# Pairing with an exposed strand: a minibinder against a DUF1876 domain

## The site and the starting binder

An exposed β-strand poses a two-part problem. Its backbone needs hydrogen-bonding partners, which a binder can supply with a strand of its own, while its side chains present a mixture of chemistries that must be matched one by one. The target here, a DUF1876 domain-containing protein from *Actinomadura*, offers such a strand.

Target sequence: METSYSFTTVRVDPDGTSHISVHLIPDRQMSVYCSDGGHRAQIAFIHAGANVTITPTNPESPTAEDLVTARRLAELFGRYAAEVERLHTLNGTSTPRESAA

The target's strand from Y5 to D13 mixes aromatic residues (Y5, F7), small polar ones (S6, T8, T9) and a positive charge (R11). H19, I20 and S21 lie on a neighboring strand, and the loop residues E2, S4, A48 and G49 sit around the edges.

Starting binder, 78 residues: SKKKEKFLKKVEKAHDKAVKKLKKERPDLKEDEKAQLKFAVEDEEGTIYIIVKEASLKSLKRVKKDILKNVEKMMDLN

In the starting model, binder strand 2 ran antiparallel to the target strand: I48 paired with V12, I50 with V10, V52 with T8 and E54 with S6. Binder helix 2 lay alongside, with R62, V63, D66, I67, N70 and M74 reaching the target. Every structure and every outcome below was computed by a structure prediction model, whose interface score stood in for binding; nothing was measured.

## Helix 2 and its partner strand

The first candidate carried S56H + M74I. The pair rendered the binder neither more nor less potent, by prediction, at binding the target, so the baseline stayed as it was. M74, on helix 2, had rested against the target's T9, H19, I20 and S21; I74 kept T9 and touched R11 instead. H56, in a loop, gained contact with E2. The strand pairing also slipped, with T47 now opposite V12 and Y49 opposite V10. Isoleucine is hydrophobic like methionine, which may be why the exchange cost little.

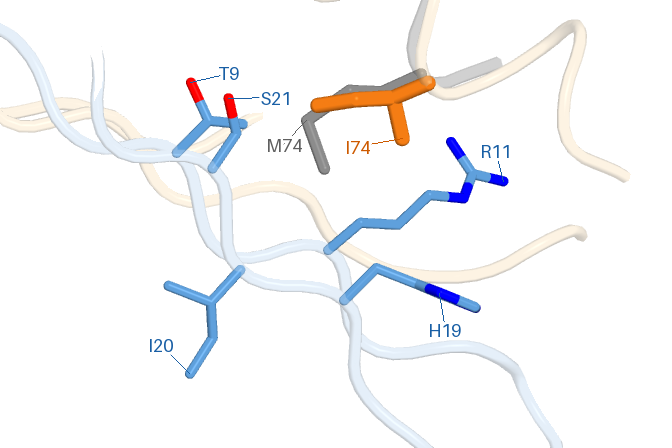
Close-up of M74I, with the old side chain in gray, the new one in orange and target residues T9, R11, H19, I20 and S21 in blue. Only one of the repeated predictions is pictured each time, with dashes for its possible hydrogen bonds; only those that persist from model to model count as bonds in the text.

The second candidate carried K58R + R62H, both on helix 2. With these swaps applied to the binder, binding was predicted to stay flat, and neither was kept. R62 had formed a salt bridge with the target's E2, a hydrogen bond to the backbone of T3 and a contact with Y5. H62 held on to Y5 alone. Residue 58 had no firm contact either way. The surviving contact with Y5 may have softened the loss of the charge pair.

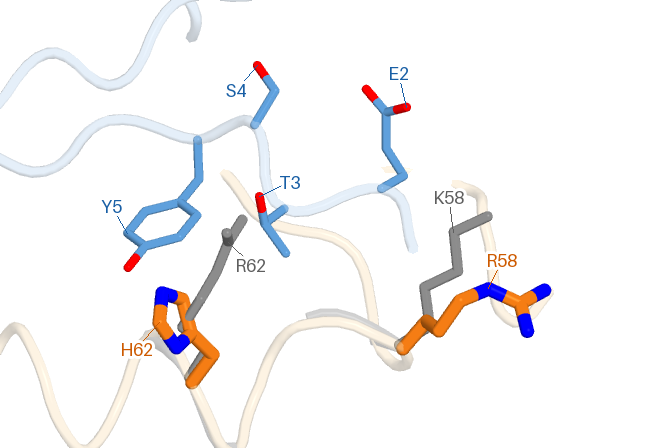
Close-up of K58R + R62H, with target residues E2, T3, S4 and Y5.

The third candidate carried I48P + I67T. When the pair was introduced into the baseline, predicted binding to the target weakened, and it was dropped. I48, in strand 2, had paired backbone to backbone with the target's V12, and I67, on helix 2, had sat against F7. The model settled on no reliable pose for the variant, so its new contacts can't be read. Proline lacks the backbone N–H that strand pairing uses, a probable cause, but threonine's added polarity beside F7 may have contributed.

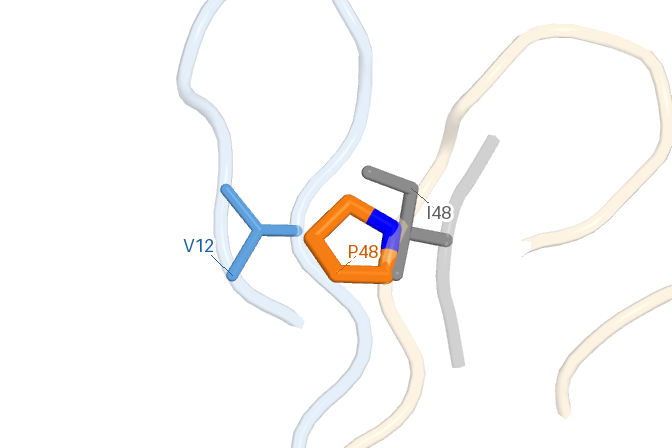
Close-up of I48P, with target residue V12.

The fourth candidate carried V52L + M74Q. Adding the pair to the binder was expected to make binding weaker, and the baseline was retained. V52 had paired with the target's T8, and M74 had covered T9, H19, I20 and S21 while its backbone bonded to R11. Again the predicted pose was too uncertain to interpret. Glutamine's polar side chain is a poorer match than methionine's for a surface that includes I20, though V52L was not tested separately.

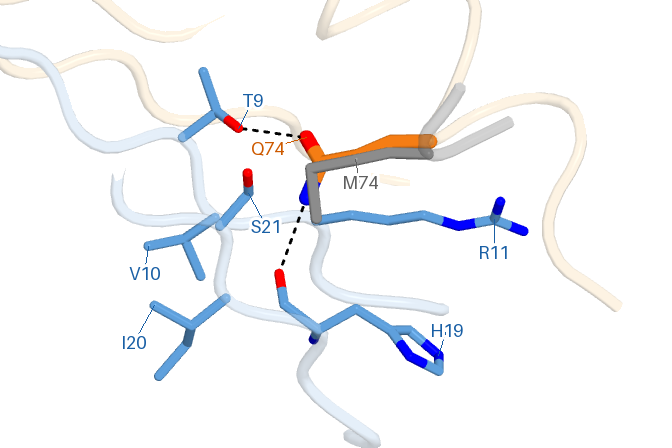
Close-up of M74Q, with target residues T9, V10, R11, H19, I20 and S21.

## Along strand 2

Entry — E54N alone, binder against the target: no predicted change from the baseline, which therefore kept its glutamate. E54 had paired with the target's S6, touched A48 and bonded through its side chain to the backbone of G49. N54 kept only A48, and the strand pairing slipped as it had with S56H + M74I. Asparagine is also polar but carries no charge; the lost contacts would suggest a penalty, and they don't explain why none was predicted.

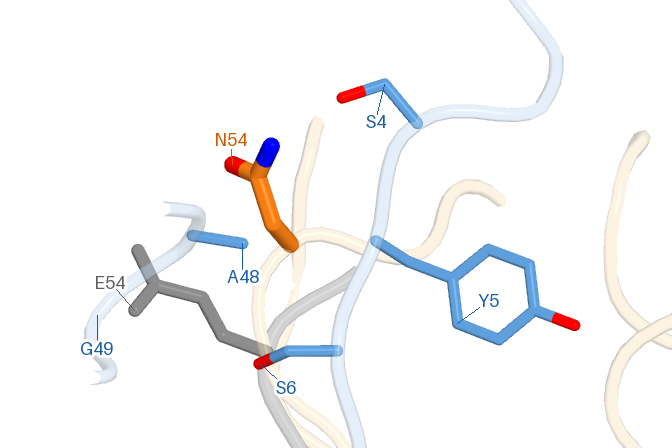
Close-up of E54N, with target residues S4, Y5, S6, A48 and G49.

The next candidate carried Y49D + V52H. The pair rendered the binder less potent, in the model's estimate, at binding the target, and was not carried forward. Y49 had lain against the target's R11, and V52 had paired with T8. No dependable pose emerged. An aspartate could in principle attract R11, but it gives up the large aromatic surface of tyrosine, which may matter more here. V52H, which replaces a hydrophobic side chain with a more polar one, shares the suspicion.

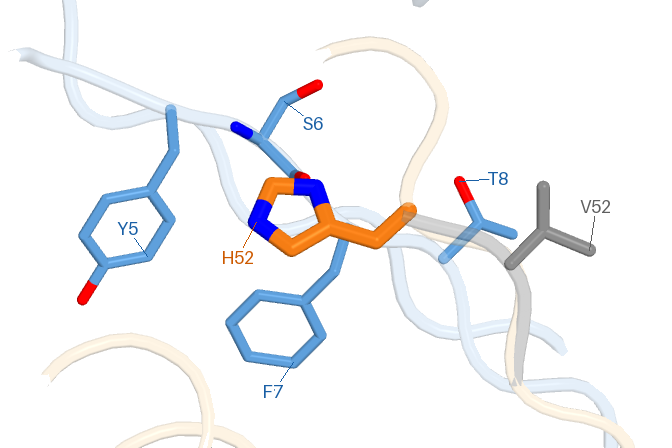
Close-up of V52H, the variant laid onto the earlier design's pose, with target residues Y5, S6, F7 and T8.

## The F7 contact and the C-terminal loop

The next candidate carried K53M, in strand 2, and L77I, in the loop after helix 2. With both applied to the binder, predicted binding went up, and by a large margin; both swaps entered the baseline. Residue 53 touched the target's F7 before and after. Residue 77 likewise kept its backbone hydrogen bond to R11 and its contact with H19. Methionine offers F7 an uncharged, hydrophobic side chain where lysine brought a charge, a plausible source of the gain, but the two swaps were never separated.

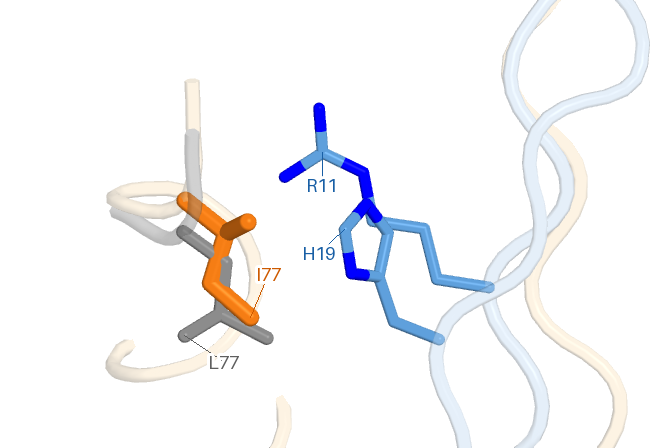
Close-up of L77I, with target residues R11 and H19.

The next candidate carried I50K + I67L. When the pair was introduced into the new baseline, predicted binding to the target weakened, and neither swap was kept. K50 still paired with the target's V10, and L67 still touched F7, so the listed contacts don't account for the drop. Placing a charge where I50 had been hydrophobic is one possible cause; the reshaped side chain at 67 is another.

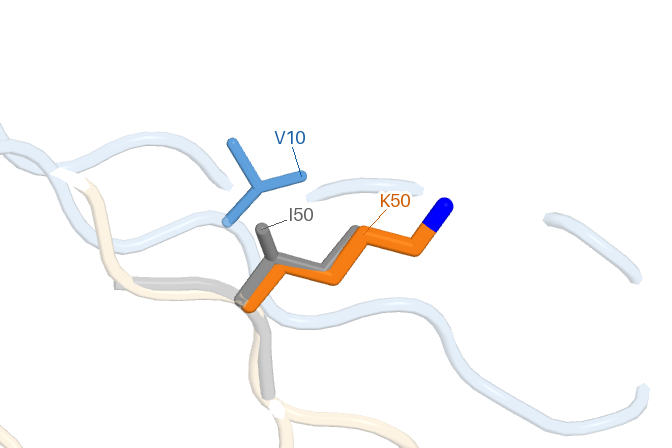
Close-up of I50K, with target residue V10.

The next candidate carried Y49S + E54K. Adding them was predicted to make binding weaker, and the baseline stood. Y49 had covered the target's R11, whereas S49 made only marginal contact with V10 and R11. K54 retained both the pairing with S6 and the contact with A48. Farther away, I77 lost its contacts with R11 and H19, and M74 lost I20. Serine is too small to replace tyrosine's surface over R11, the likeliest reason, though the charge reversal at 54 can't be excluded.

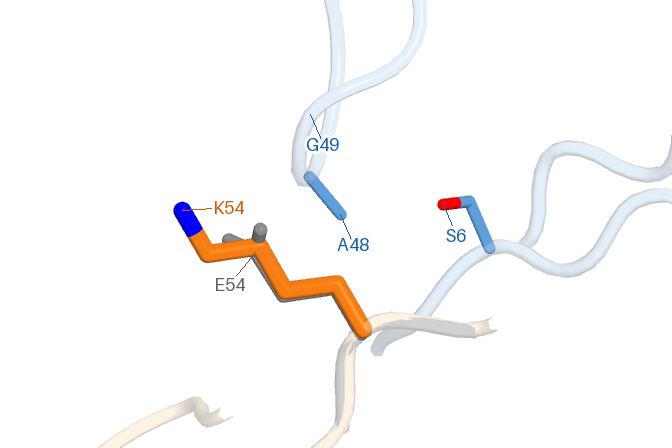
Close-up of E54K, with target residues S6, A48 and G49.

Entry — V63Y + I77Q, binder against the target: a predicted regression from the baseline, so neither was adopted. V63, on helix 2, had touched the target's Y5, and Y63 still did. I77 had bonded to R11 through its backbone and rested on H19; Q77 held no lasting contact. E54 also lost its pairing with S6, while K34 gained a contact with S4. Exchanging hydrophobic isoleucine for polar glutamine fits the loss at 77, although the bulkier tyrosine at 63 may have played a part.

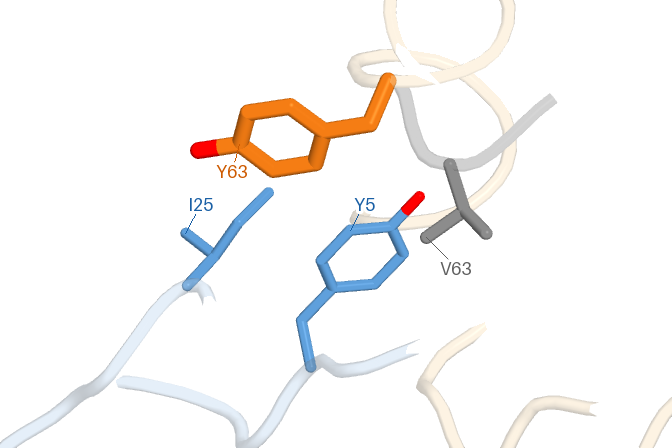
Close-up of V63Y, with target residues Y5 and I25.

## The loop leading into strand 2, and strand positions revisited

The next candidate carried E45D alone, in the loop before strand 2. The swap rendered the binder more potent, as modelled, at binding the target, and D45 joined the baseline. Residue 45 was only marginally near the target's P14 in both versions. The side chain became shorter and kept its negative charge, but the contacts offer no explanation for the gain.

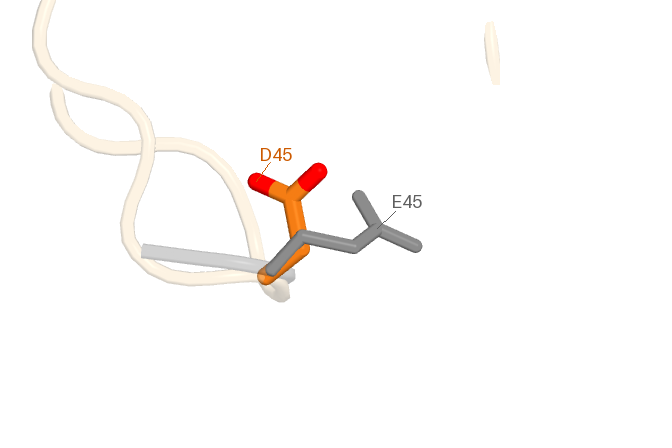
Close-up of E45D, where no target residue is close enough to be drawn.

The next candidate carried Y49D + A55L, both in strand 2. With the pair applied to the binder, predicted binding went down sharply, and the baseline was unchanged. Y49 had covered the target's R11, and A55 had touched Y5. The model gave no trustworthy pose. Loss of the aromatic side chain at 49 is again a reasonable suspect, but leucine is also much larger than alanine and may have crowded Y5.

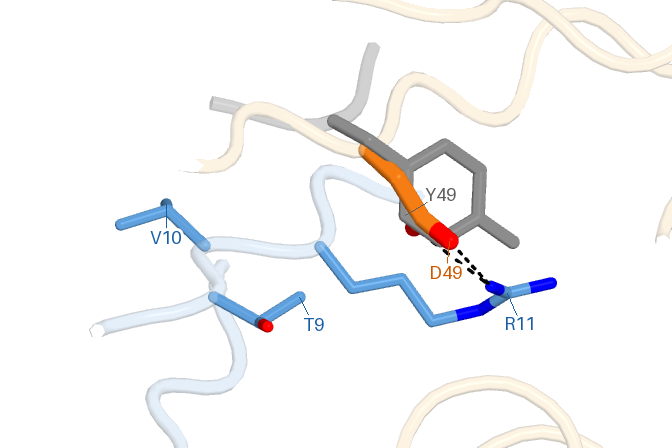
Close-up of Y49D, with target residues T9, V10 and R11.

The next candidate carried E54N + I67V. When both were introduced into the baseline, predicted binding to the target improved, and both were kept. N54 preserved the pairing with the target's S6 and the contact with A48, and its side chain added a hydrogen bond to the backbone of A48. V67 still touched F7, while D66 lost its contact with Y5. The new hydrogen bond may have helped, but E54N alone had been predicted neutral in the starting binder, so the credit remains shared with I67V and the changed background.

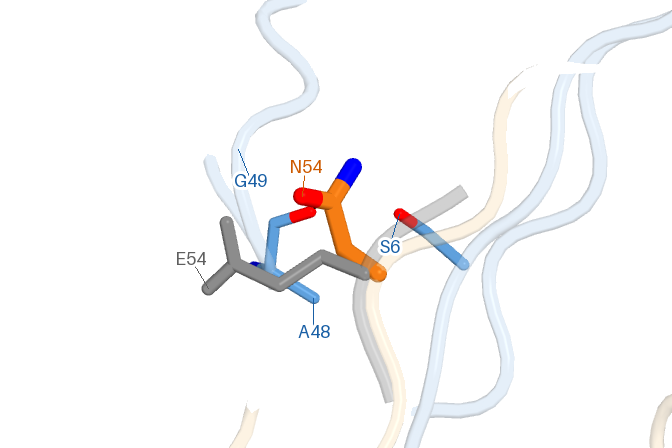
Close-up of E54N, with target residues S6, A48 and G49.

The next candidate carried G46P alone, at the start of strand 2. Adding it was expected to make binding much weaker, and G46 stayed. Glycine had only brushed the target's V12 and P14; P46 lay against R11. T47 left R11 to pair with V12, and K34 lost its contacts with S4 and A48. Proline's rigid ring restricts the backbone, which may have disturbed the strand's entry.

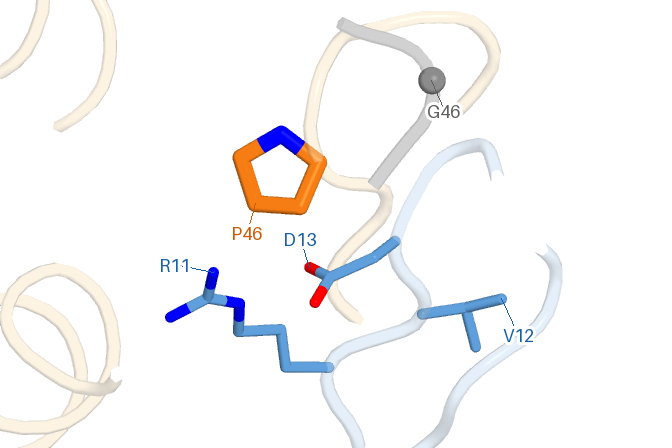
Close-up of G46P, the old binder laid onto the new pose, with target residues R11, V12 and D13.

Entry — G46N + I48L, binder against the target: no predicted change from the baseline, which was left alone. N46 stayed at the margin of the target's V12 and P14, and L48 kept the pairing with V12. Neither residue has proline's backbone restriction, consistent with the intact pairing.

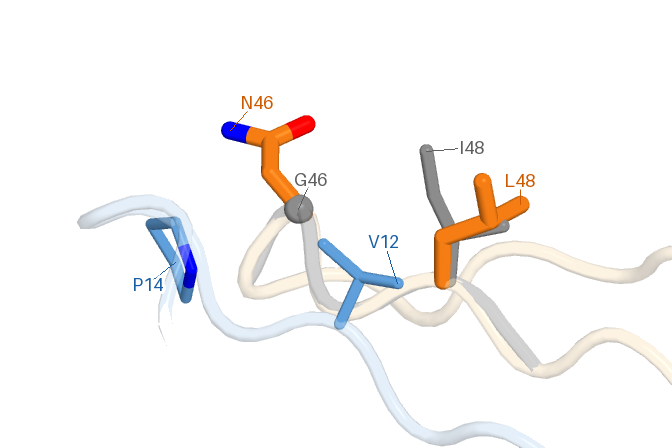
Close-up of G46N + I48L, with target residues V12 and P14.

The next candidate carried K34R alone, in a binder loop. It rendered the binder neither more nor less potent, on the model's reckoning, at binding the target, and K34 remained. Lysine had formed a salt bridge with the target's E2, a hydrogen bond to S4 and contacts with S4 and A48. Arginine kept the bond to S4 and the contact with A48 but paired with D27 instead of E2. Both side chains are positively charged, so one acidic partner probably compensated for the other.

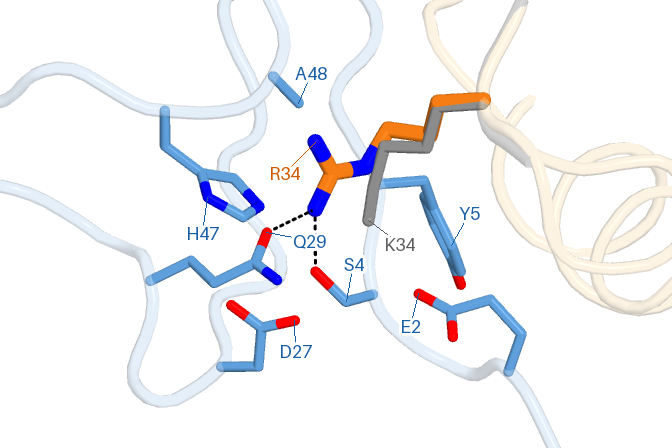
Close-up of K34R, with target residues E2, S4, Y5, D27, Q29, H47 and A48.

The next candidate carried I50Y + M53F. With both applied to the binder, predicted binding went down, and neither was adopted. Y50 kept the pairing with the target's V10 and added a contact with V12; F53 still touched F7. The contacts therefore don't explain the loss. The greater bulk of either aromatic side chain may be responsible.

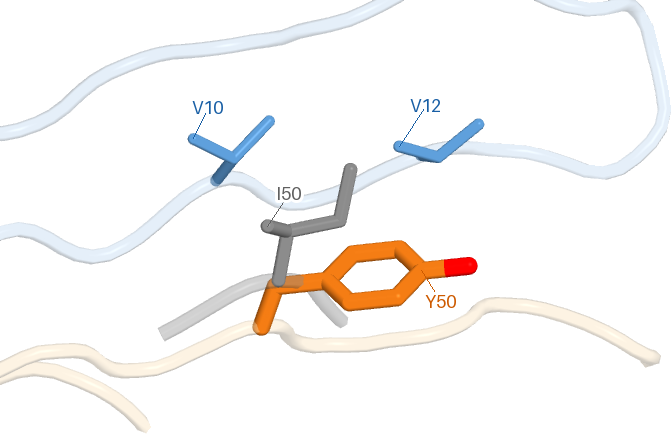
Close-up of I50Y, with target residues V10 and V12.

## The best design and what this target wants

The best design carried E45D, K53M, E54N, I67V and L77I, and was predicted to bind far better than the starting binder.

Best design: SKKKEKFLKKVEKAHDKAVKKLKKERPDLKEDEKAQLKFAVEDEDGTIYIIVMNASLKSLKRVKKDVLKNVEKMMDIN

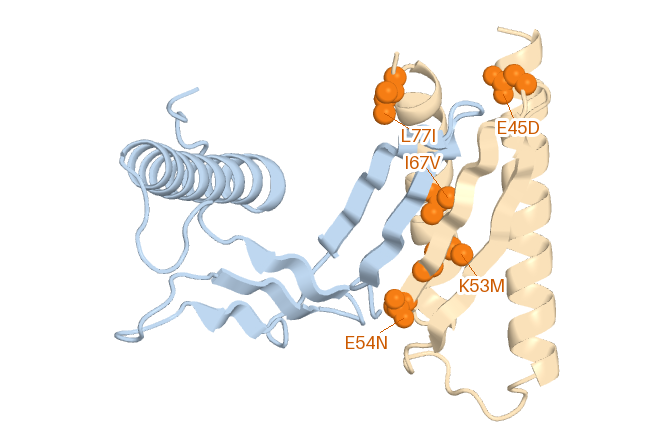
The whole final complex, target in pale blue and binder in pale orange, with the side chains that differ from the start shown as orange spheres.

The predictions favor a binder strand that pairs with the target from S6 to V12, through residues 48, 50, 52 and 54. Proline is best avoided at its entry: G46P alone was strongly unfavorable, and I48P fell in a losing pair. Leucine at 48 appeared acceptable. At 50, isoleucine is the safer choice, since lysine and tyrosine each appeared in weaker candidates, always with a companion swap.

Over R11, tyrosine at 49 is favored; every candidate with aspartate or serine there lost, though none tested 49 alone. Facing F7, the predictions favor uncharged, hydrophobic side chains: methionine at 53 and valine at 67, with the caveat that both arrived in pairs. At 54, asparagine suits the edge near S6 and A48, but its benefit was not isolated.

Near H19, a hydrophobic residue at 77 is favored over glutamine, and at 74 methionine or isoleucine looks safer than glutamine. Position 34 wants a positive charge within reach of E2 or D27. Aspartate at 45 is the one gain credited to a single swap, and its cause remains open.